Student: The target is the YcgL domain-containing protein CAL65_18275 from Gammaproteobacteria: MHCSIYKGRRNEDTYLFIPCKDDFSSVPEAVLKALGEPIHVMDLVLTPERRLARSEAKEVLSGLLHKGCYVQLPPRDEELL

The starting binder is a nanobody: QVQLQESGGGLVQAGGSLRLSCAASRSLSSFYIMNWYRQPPGMQRELVATILSRNLTDYADSVKGRFTISRDRARNTVYLQMNSLKPEDTGVYYCNAHDRYPDSPGGGEYWGQGTQVTVSS

Backbone model:
Amino acid sequence: MHCSIYKGRRNEDTYLFIPCKDDFSSVPEAVLKALGEPIHVMDLVLTPERRLARSEAKEVLSGLLHKGCYVQLPPRDEELL
Amino acid sequence: QVQLQESGGGLVQAGGSLRLSCAASRSLSSFYIMNWYRQPPGMQRELVATILSRNLTDYADSVKGRFTISRDRARNTVYLQMNSLKPEDTGVYYCNAHDRYPDSPGGGEYWGQGTQVTVSS
């Protein structure tokens, strides 16, 4: 599955994955506002076996398929909600 | 079923302070974002404050510097500290959250029932 990865201009540790480049229509308003202007980081082909630094590929794929986006959280537990 | 329950609203004079609470029925770590919205009388609901992590927060320009969103993991609660309140801050305040699970009903978005905040001049 192809996806596009963005980070926020105002934050370096939270990433946004979407299935179609530059199509933010399925991203919650609050996410886009909090991140600021999305900065494109990369495109990739995501498979269940793909190794990602901070998330499991299966969770990302499921978010892209069911919610139309996936927000990758900071890696340290103390920084999460 | 996820439940969000707001509390802490009330009547306060301009220049006063209130703290709103949003208690969640599950661990806060099950959400990737929580928000406060408000609906002023006769107006559309508007985003007020957002928290995605301990250090990633955002605010509407009209409340920046006066309001602070924070979380307490032990109580599964998000707060909105509202200082220097103005009559324009009057409205119903709603807690909103999106969970991080792919198969959640309703797309994983949850709303509270709201709490009334009234700021008198």

How does it sit?

Tutor: The structures and binding outcomes here all come from computer modelling, not measurement. Numbering is sequential along each chain, with no antibody scheme.

The binder's Leu28, Met34 and Ile51 surround the target's last residue, Leu81, while framework Arg71 and Arg73 hydrogen-bond to that tail's backbone. Binder Ile33 rests on the target helix at Ala30 and Val31, and binder Asp58 forms salt bridges with target Arg10 and Lys33.

Student: In CDR2, Ile51 contacts target Leu81, while Leu52 grazes target Thr14, Ala34 and Leu81. Is the I51L/L52V mutant a stronger binder?

Tutor: No, it is predicted to be far weaker. Leu51 still meets Leu81 and Val52 makes only glancing contacts, but binder Arg73 loses its bonds to target Asp77. The reshaped side chains may unsettle the tail, though neither can be blamed alone.

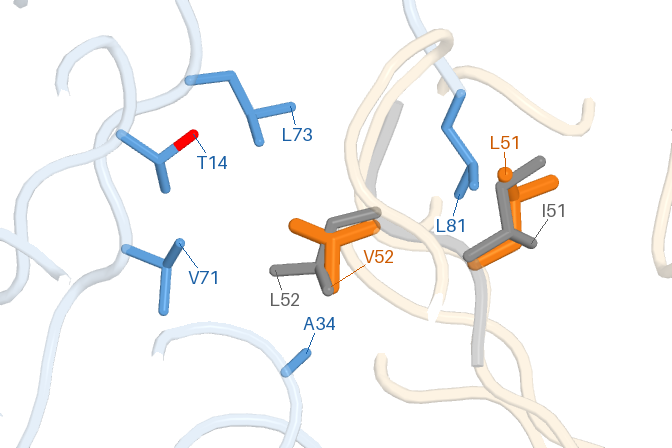
I51L/L52V near target Ala34, Leu73 and Leu81, with old side chains gray, new ones orange and target residues blue. The close-ups each come from a single predicted structure, whose polar contacts are dashed; only those that persist from model to model count as bonds in the text.

Student: Tyr32 in CDR1 touches target Val31, Val71 and Leu73. How does binding shift, if at all, with Y32F?

Tutor: Predicted binding hardly shifts, so the starting design stays. Phe32 touches target Val31, Lys67 and Val71, and the hydroxyl seems dispensable here.

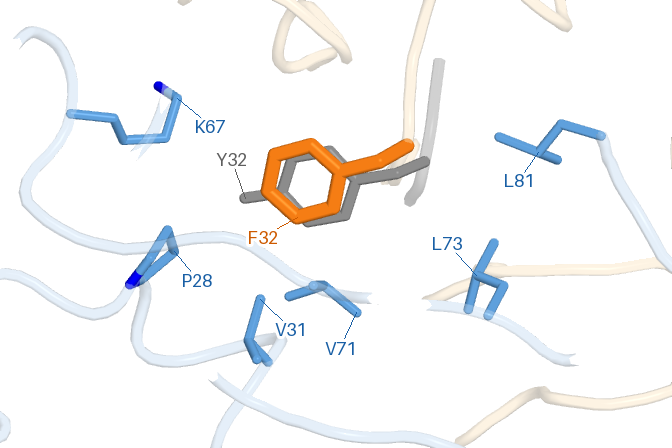
Y32F beside target Val31, Lys67, Val71 and Leu73.

Student: Binder Ile33 lies on target Ala30 and Val31, and Leu52 is only loosely engaged. True or false: I33L/L52I strengthens binding.

Tutor: True, predicted binding improves, making this the best design so far. Leu33 adds target Pro28, and Ile52 settles against target Val31. Moving the side-chain branches probably suits this nonpolar surface, although the credit belongs to the pair.

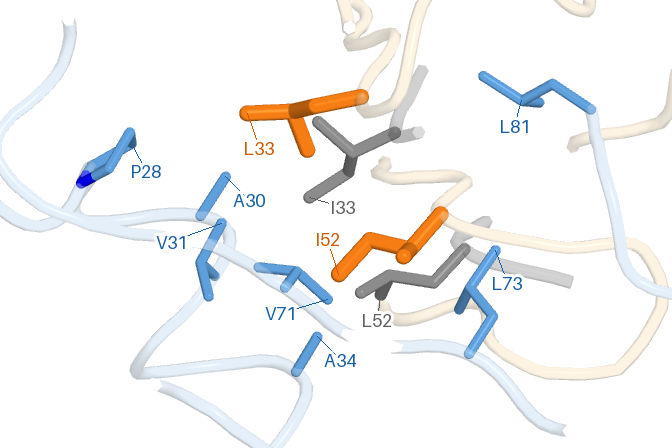
I33L/L52I with target Pro28, Ala30, Val31 and Ala34.

Student: With that pair carried forward, Thr50 in CDR2 contacts target Ala30. How does T50V change affinity?

Tutor: It is expected to lower it sharply. Val50 touches target Ala30 and Ala34, but binder Asp58 leaves Ala34, and binder Ser53 leaves target Leu73 and Glu79. Valine is about threonine's size, so the hydroxyl may help position the loop.

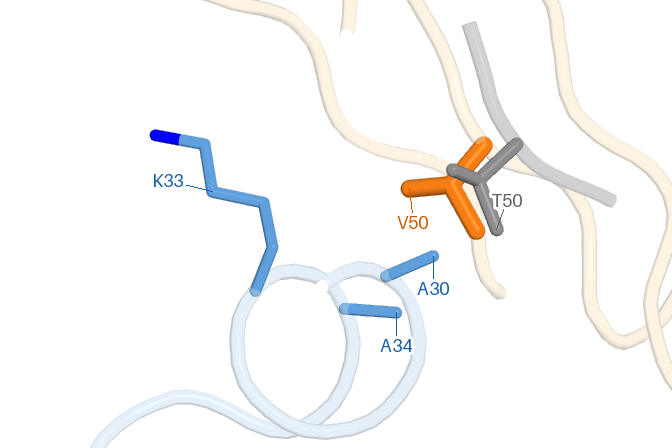
T50V beside target Ala30, Lys33 and Ala34.

Student: Leu56 in CDR2 spans target Asn11, Thr14 and Ala34. Does L56I make the binder less effective?

Tutor: Yes, much less effective in the model. Of those three, Ile56 keeps only Asn11. Branching nearer the backbone probably fits this patch poorly.

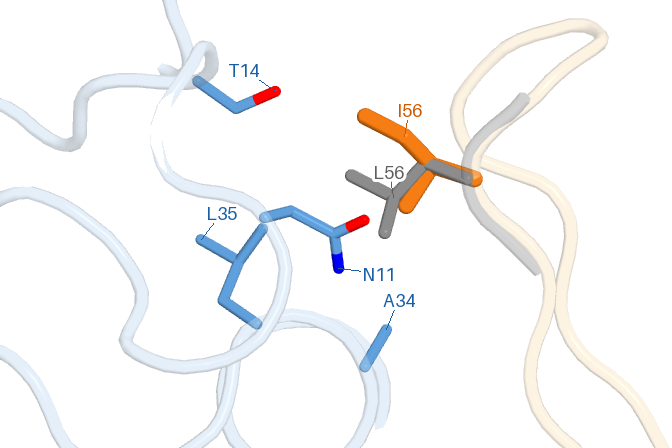
L56I among target Asn11, Thr14, Ala34 and Leu35.

Student: Ser53 in CDR2 sits against target Leu73 and Glu79. Does S53A gain or lose affinity compared with the best design so far?

Tutor: It loses predicted affinity. Ala53 only skims the target, and binder Asn55 loses its hydrogen bond to Glu79. Serine's small polar side chain may help arrange this turn.

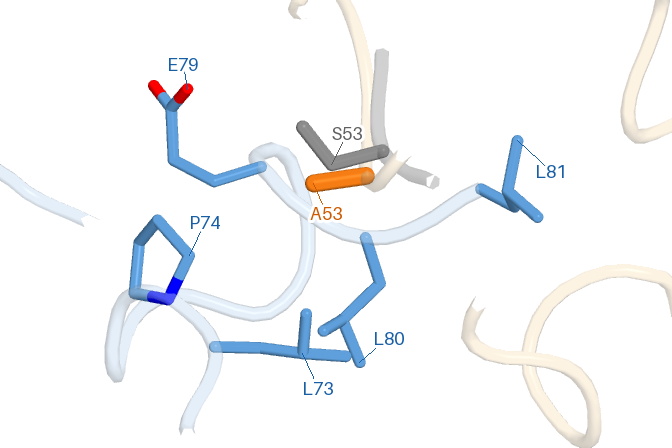
S53A near target Leu73, Pro74 and Glu79.

Student: Is S53F, with a ring replacing that same serine, a stronger binder?

Tutor: No, it is computed to be weaker. Phe53 reaches target Thr14, Val71 and Leu73, but the Asn55 bond disappears again and binder Leu33 leaves target Pro28 and Val31. New packing apparently cannot replace what serine supports.

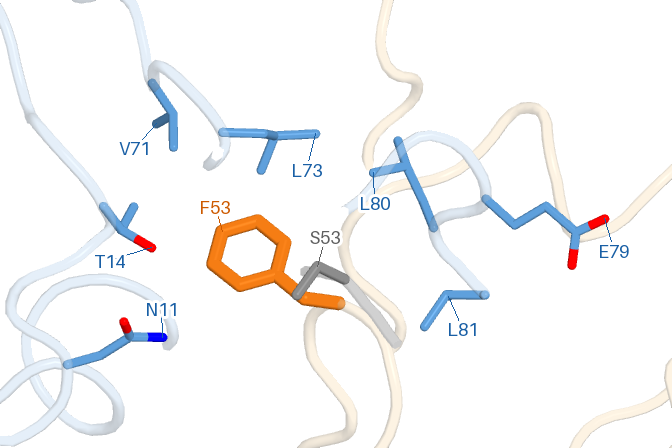
S53F with target Thr14, Val71, Leu73 and Glu79.

Student: Binder Ser29 brushes target Leu81, and Thr50 meets target Ala30. Which way, if any, does S29V/T50L shift binding?

Tutor: Steeply downward, by prediction. Val29 only grazes the tail. Leu50 covers target Ala30, Lys33 and Ala34, while binder Leu33 loses target Pro28 and Val31. That fits a preference for threonine at 50, though Val29 may contribute.

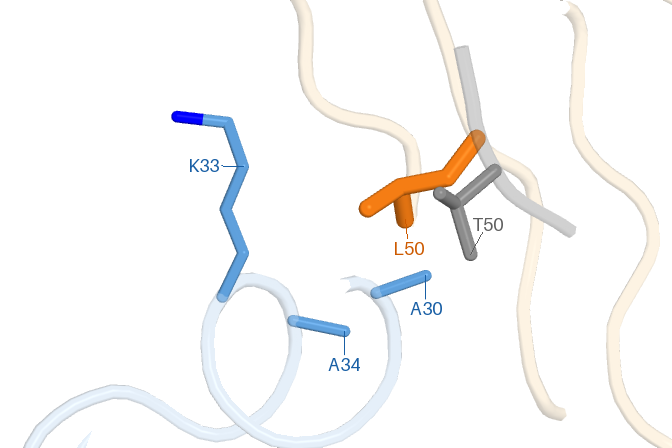
T50L beside target Ala30, Lys33 and Ala34.

Student: Tyr101 in CDR3 leans on target Glu59 and hydrogen-bonds to it. True or false: Y101S strengthens binding.

Tutor: False; modelled binding weakens. Ser101 instead makes a backbone hydrogen bond to target Lys67. Serine is probably too short to reach Glu59.

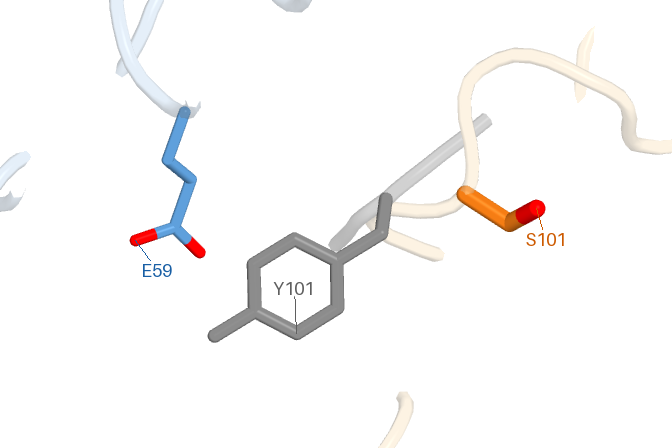
Y101S with target Glu59.

Student: Tyr59 in CDR2 makes a backbone hydrogen bond to target Lys33. What does Y59R do to affinity?

Tutor: It probably lowers it, according to the model. Arg59 loses the bond and scarcely contacts Lys33. A positive charge near that lysine may be unfavorable.

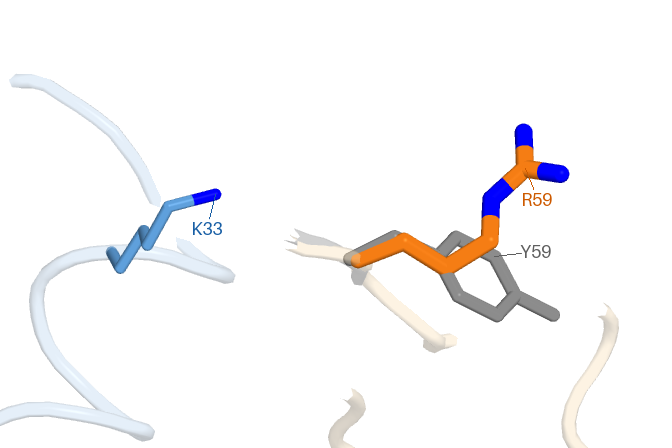
Y59R with target Lys33.

Student: In CDR3, Asp99 grazes target Lys67, while Pro102 touches target His66 and Lys67, with a backbone hydrogen bond to His66. Does D99E/P102R make the binder less effective?

Tutor: No, it is predicted to be about equally effective, and is not kept. Neither new residue holds a steady contact, but binder Arg100 gains a salt bridge to target Glu59, which may offset the losses.

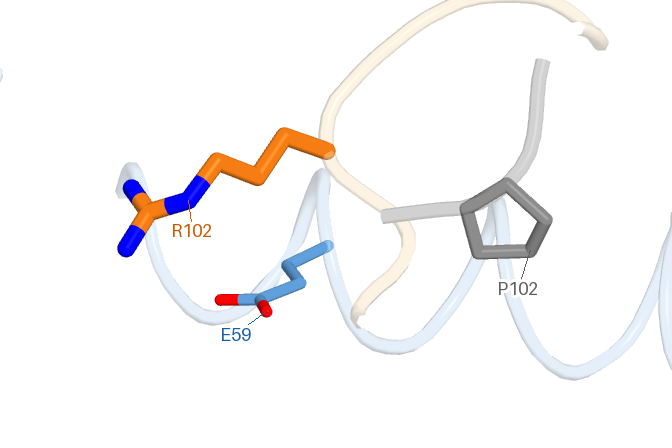
P102R with target Glu59, the old binder overlaid on the new pose.

Student: Arg54 in CDR2 touches target Glu78 and pairs backbone to backbone with target Glu79. Does R54L gain or lose affinity?

Tutor: It gains predicted affinity and becomes the best design so far. Leu54 keeps the backbone bond and lies against Glu79, while binder Tyr32 and Arg100 pick up target Leu73. Arginine formed no salt bridge here, so compact packing may matter more than charge.

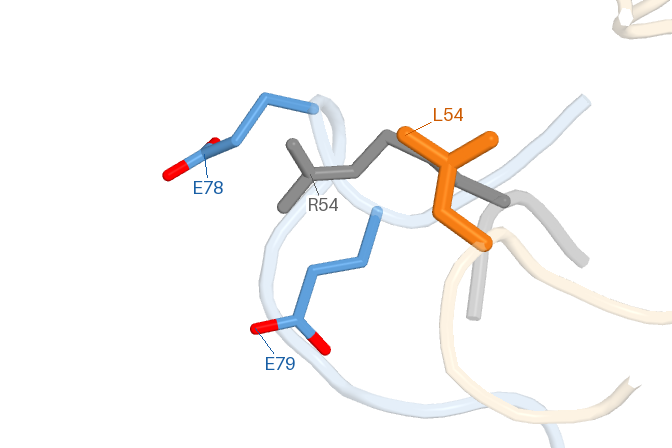
R54L beside target Glu78 and Glu79.

Student: With Leu54 retained, binder Tyr32 contacts target Val71 and Leu73, and Leu56 still spans target Asn11, Thr14 and Ala34. Is Y32P/L56F a stronger binder?

Tutor: No, it is predicted to be far weaker. The model cannot place it reliably, so contacts offer no explanation. Proline might distort CDR1, or phenylalanine might crowd its patch.

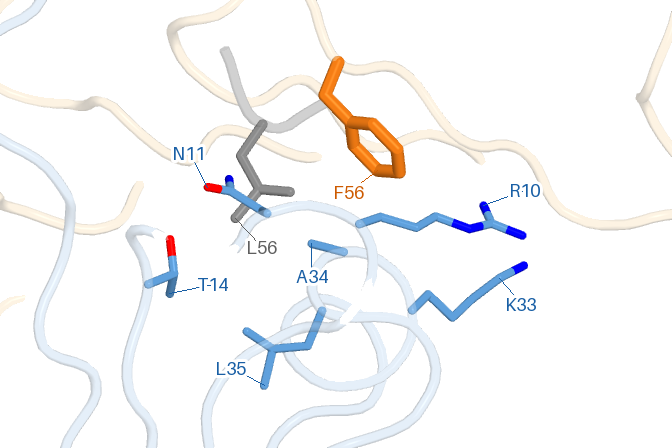
L56F with target Asn11, Thr14 and Ala34.

Student: Leu28 in CDR1 rests against target Leu81. Does L28Y shift binding?

Tutor: Computed binding shifts far downward. Tyr28 has no lasting target contact, binder Met34 and Ile51 lose Leu81, and Leu54 loses its backbone bond to target Glu79. The ring probably leaves too little room for the tail.

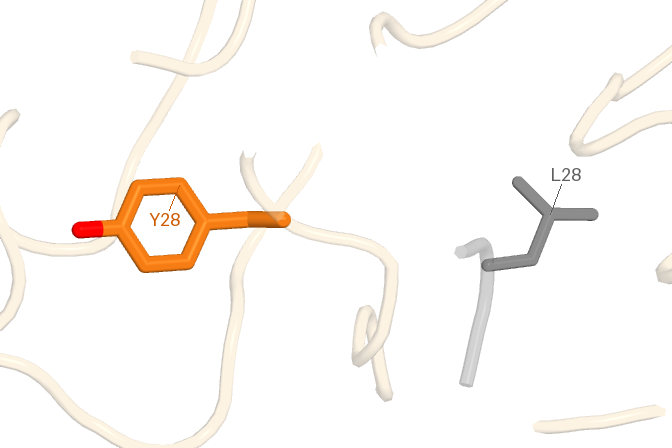
L28Y, with the old binder overlaid on the new pose.

Student: Binder Tyr32 meets target Val71 and Leu73, and Ser104 in CDR3 brushes target His66. True or false: Y32F/S104I strengthens binding.

Tutor: False; predicted binding weakens. Phe32 keeps both partners and adds target Lys67, while Ile104 still only brushes His66, so the contacts do not explain it. Y32F alone was neutral, which casts suspicion on S104I, but that was in an earlier design.

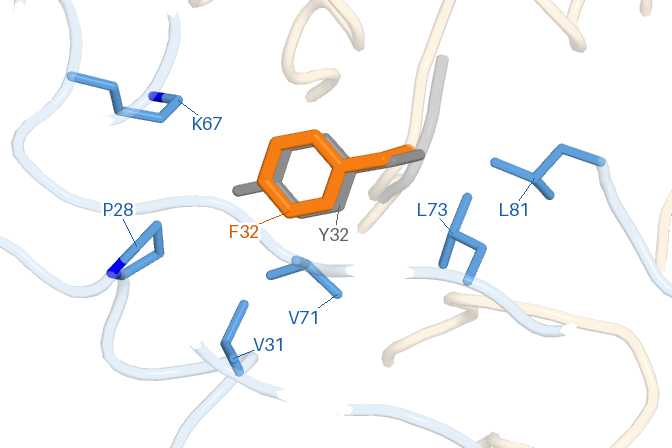
Y32F near target Lys67, Val71 and Leu73.

Student: Returning to binder Leu28 and its contact with target Leu81, how does L28F change affinity?

Tutor: It is expected to lower it greatly. Phe28 holds no steady contact, and Met34, Ile51 and Leu54 suffer the same losses as with tyrosine. That points to ring bulk rather than the hydroxyl.

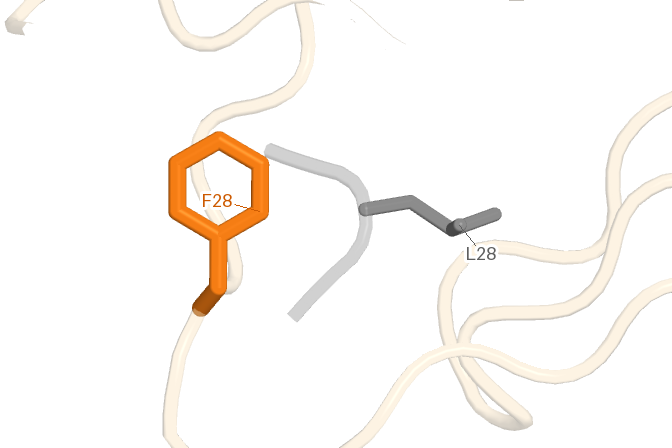
L28F, with the old binder overlaid on the new pose.

Student: Which design is best overall?

Tutor: I33L/L52I/R54L, which has a confidently modelled interface and is predicted to bind far better than the start: QVQLQESGGGLVQAGGSLRLSCAASRSLSSFYLMNWYRQPPGMQRELVATIISLNLTDYADSVKGRFTISRDRARNTVYLQMNSLKPEDTGVYYCNAHDRYPDSPGGGEYWGQGTQVTVSS

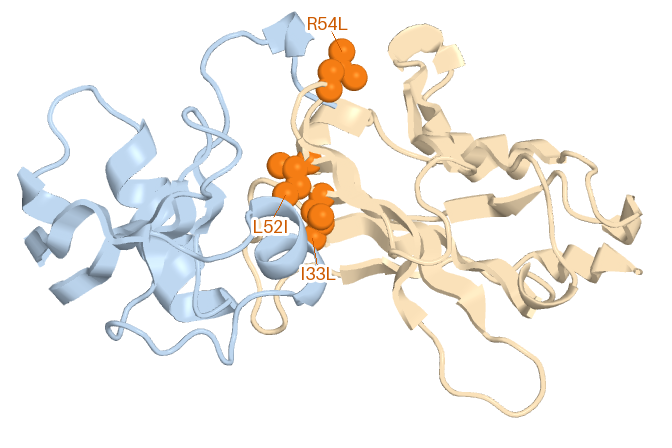
The whole final complex, with the target pale blue, the binder pale orange and the I33L/L52I/R54L side chains as orange spheres.

Student: What does this target want from a binder?

Tutor: The predictions favor a snug pocket for target Leu81, lined by binder Leu28, Met34 and Ile51, with Arg71 and Arg73 bonding to the tail's backbone. Nearby, they favor a small polar Ser53, with Leu54 and Asn55 holding target Glu79.

Around the target helix, they favor aliphatic side chains of particular shapes, namely binder Leu33 together with Ile52, and Leu56. Binder Thr50, Asp58 and Tyr59 supply the polar character there. In CDR3, Tyr101 is preferred to serine, while 99 and 102 tolerate a joint substitution.

They disfavor rings at binder positions 28 and 53, nonpolar replacements for Thr50 or Ser53, isoleucine at 56 and arginine at 59. Added contacts appear to be worth little when they disturb the hold on the tail or helix.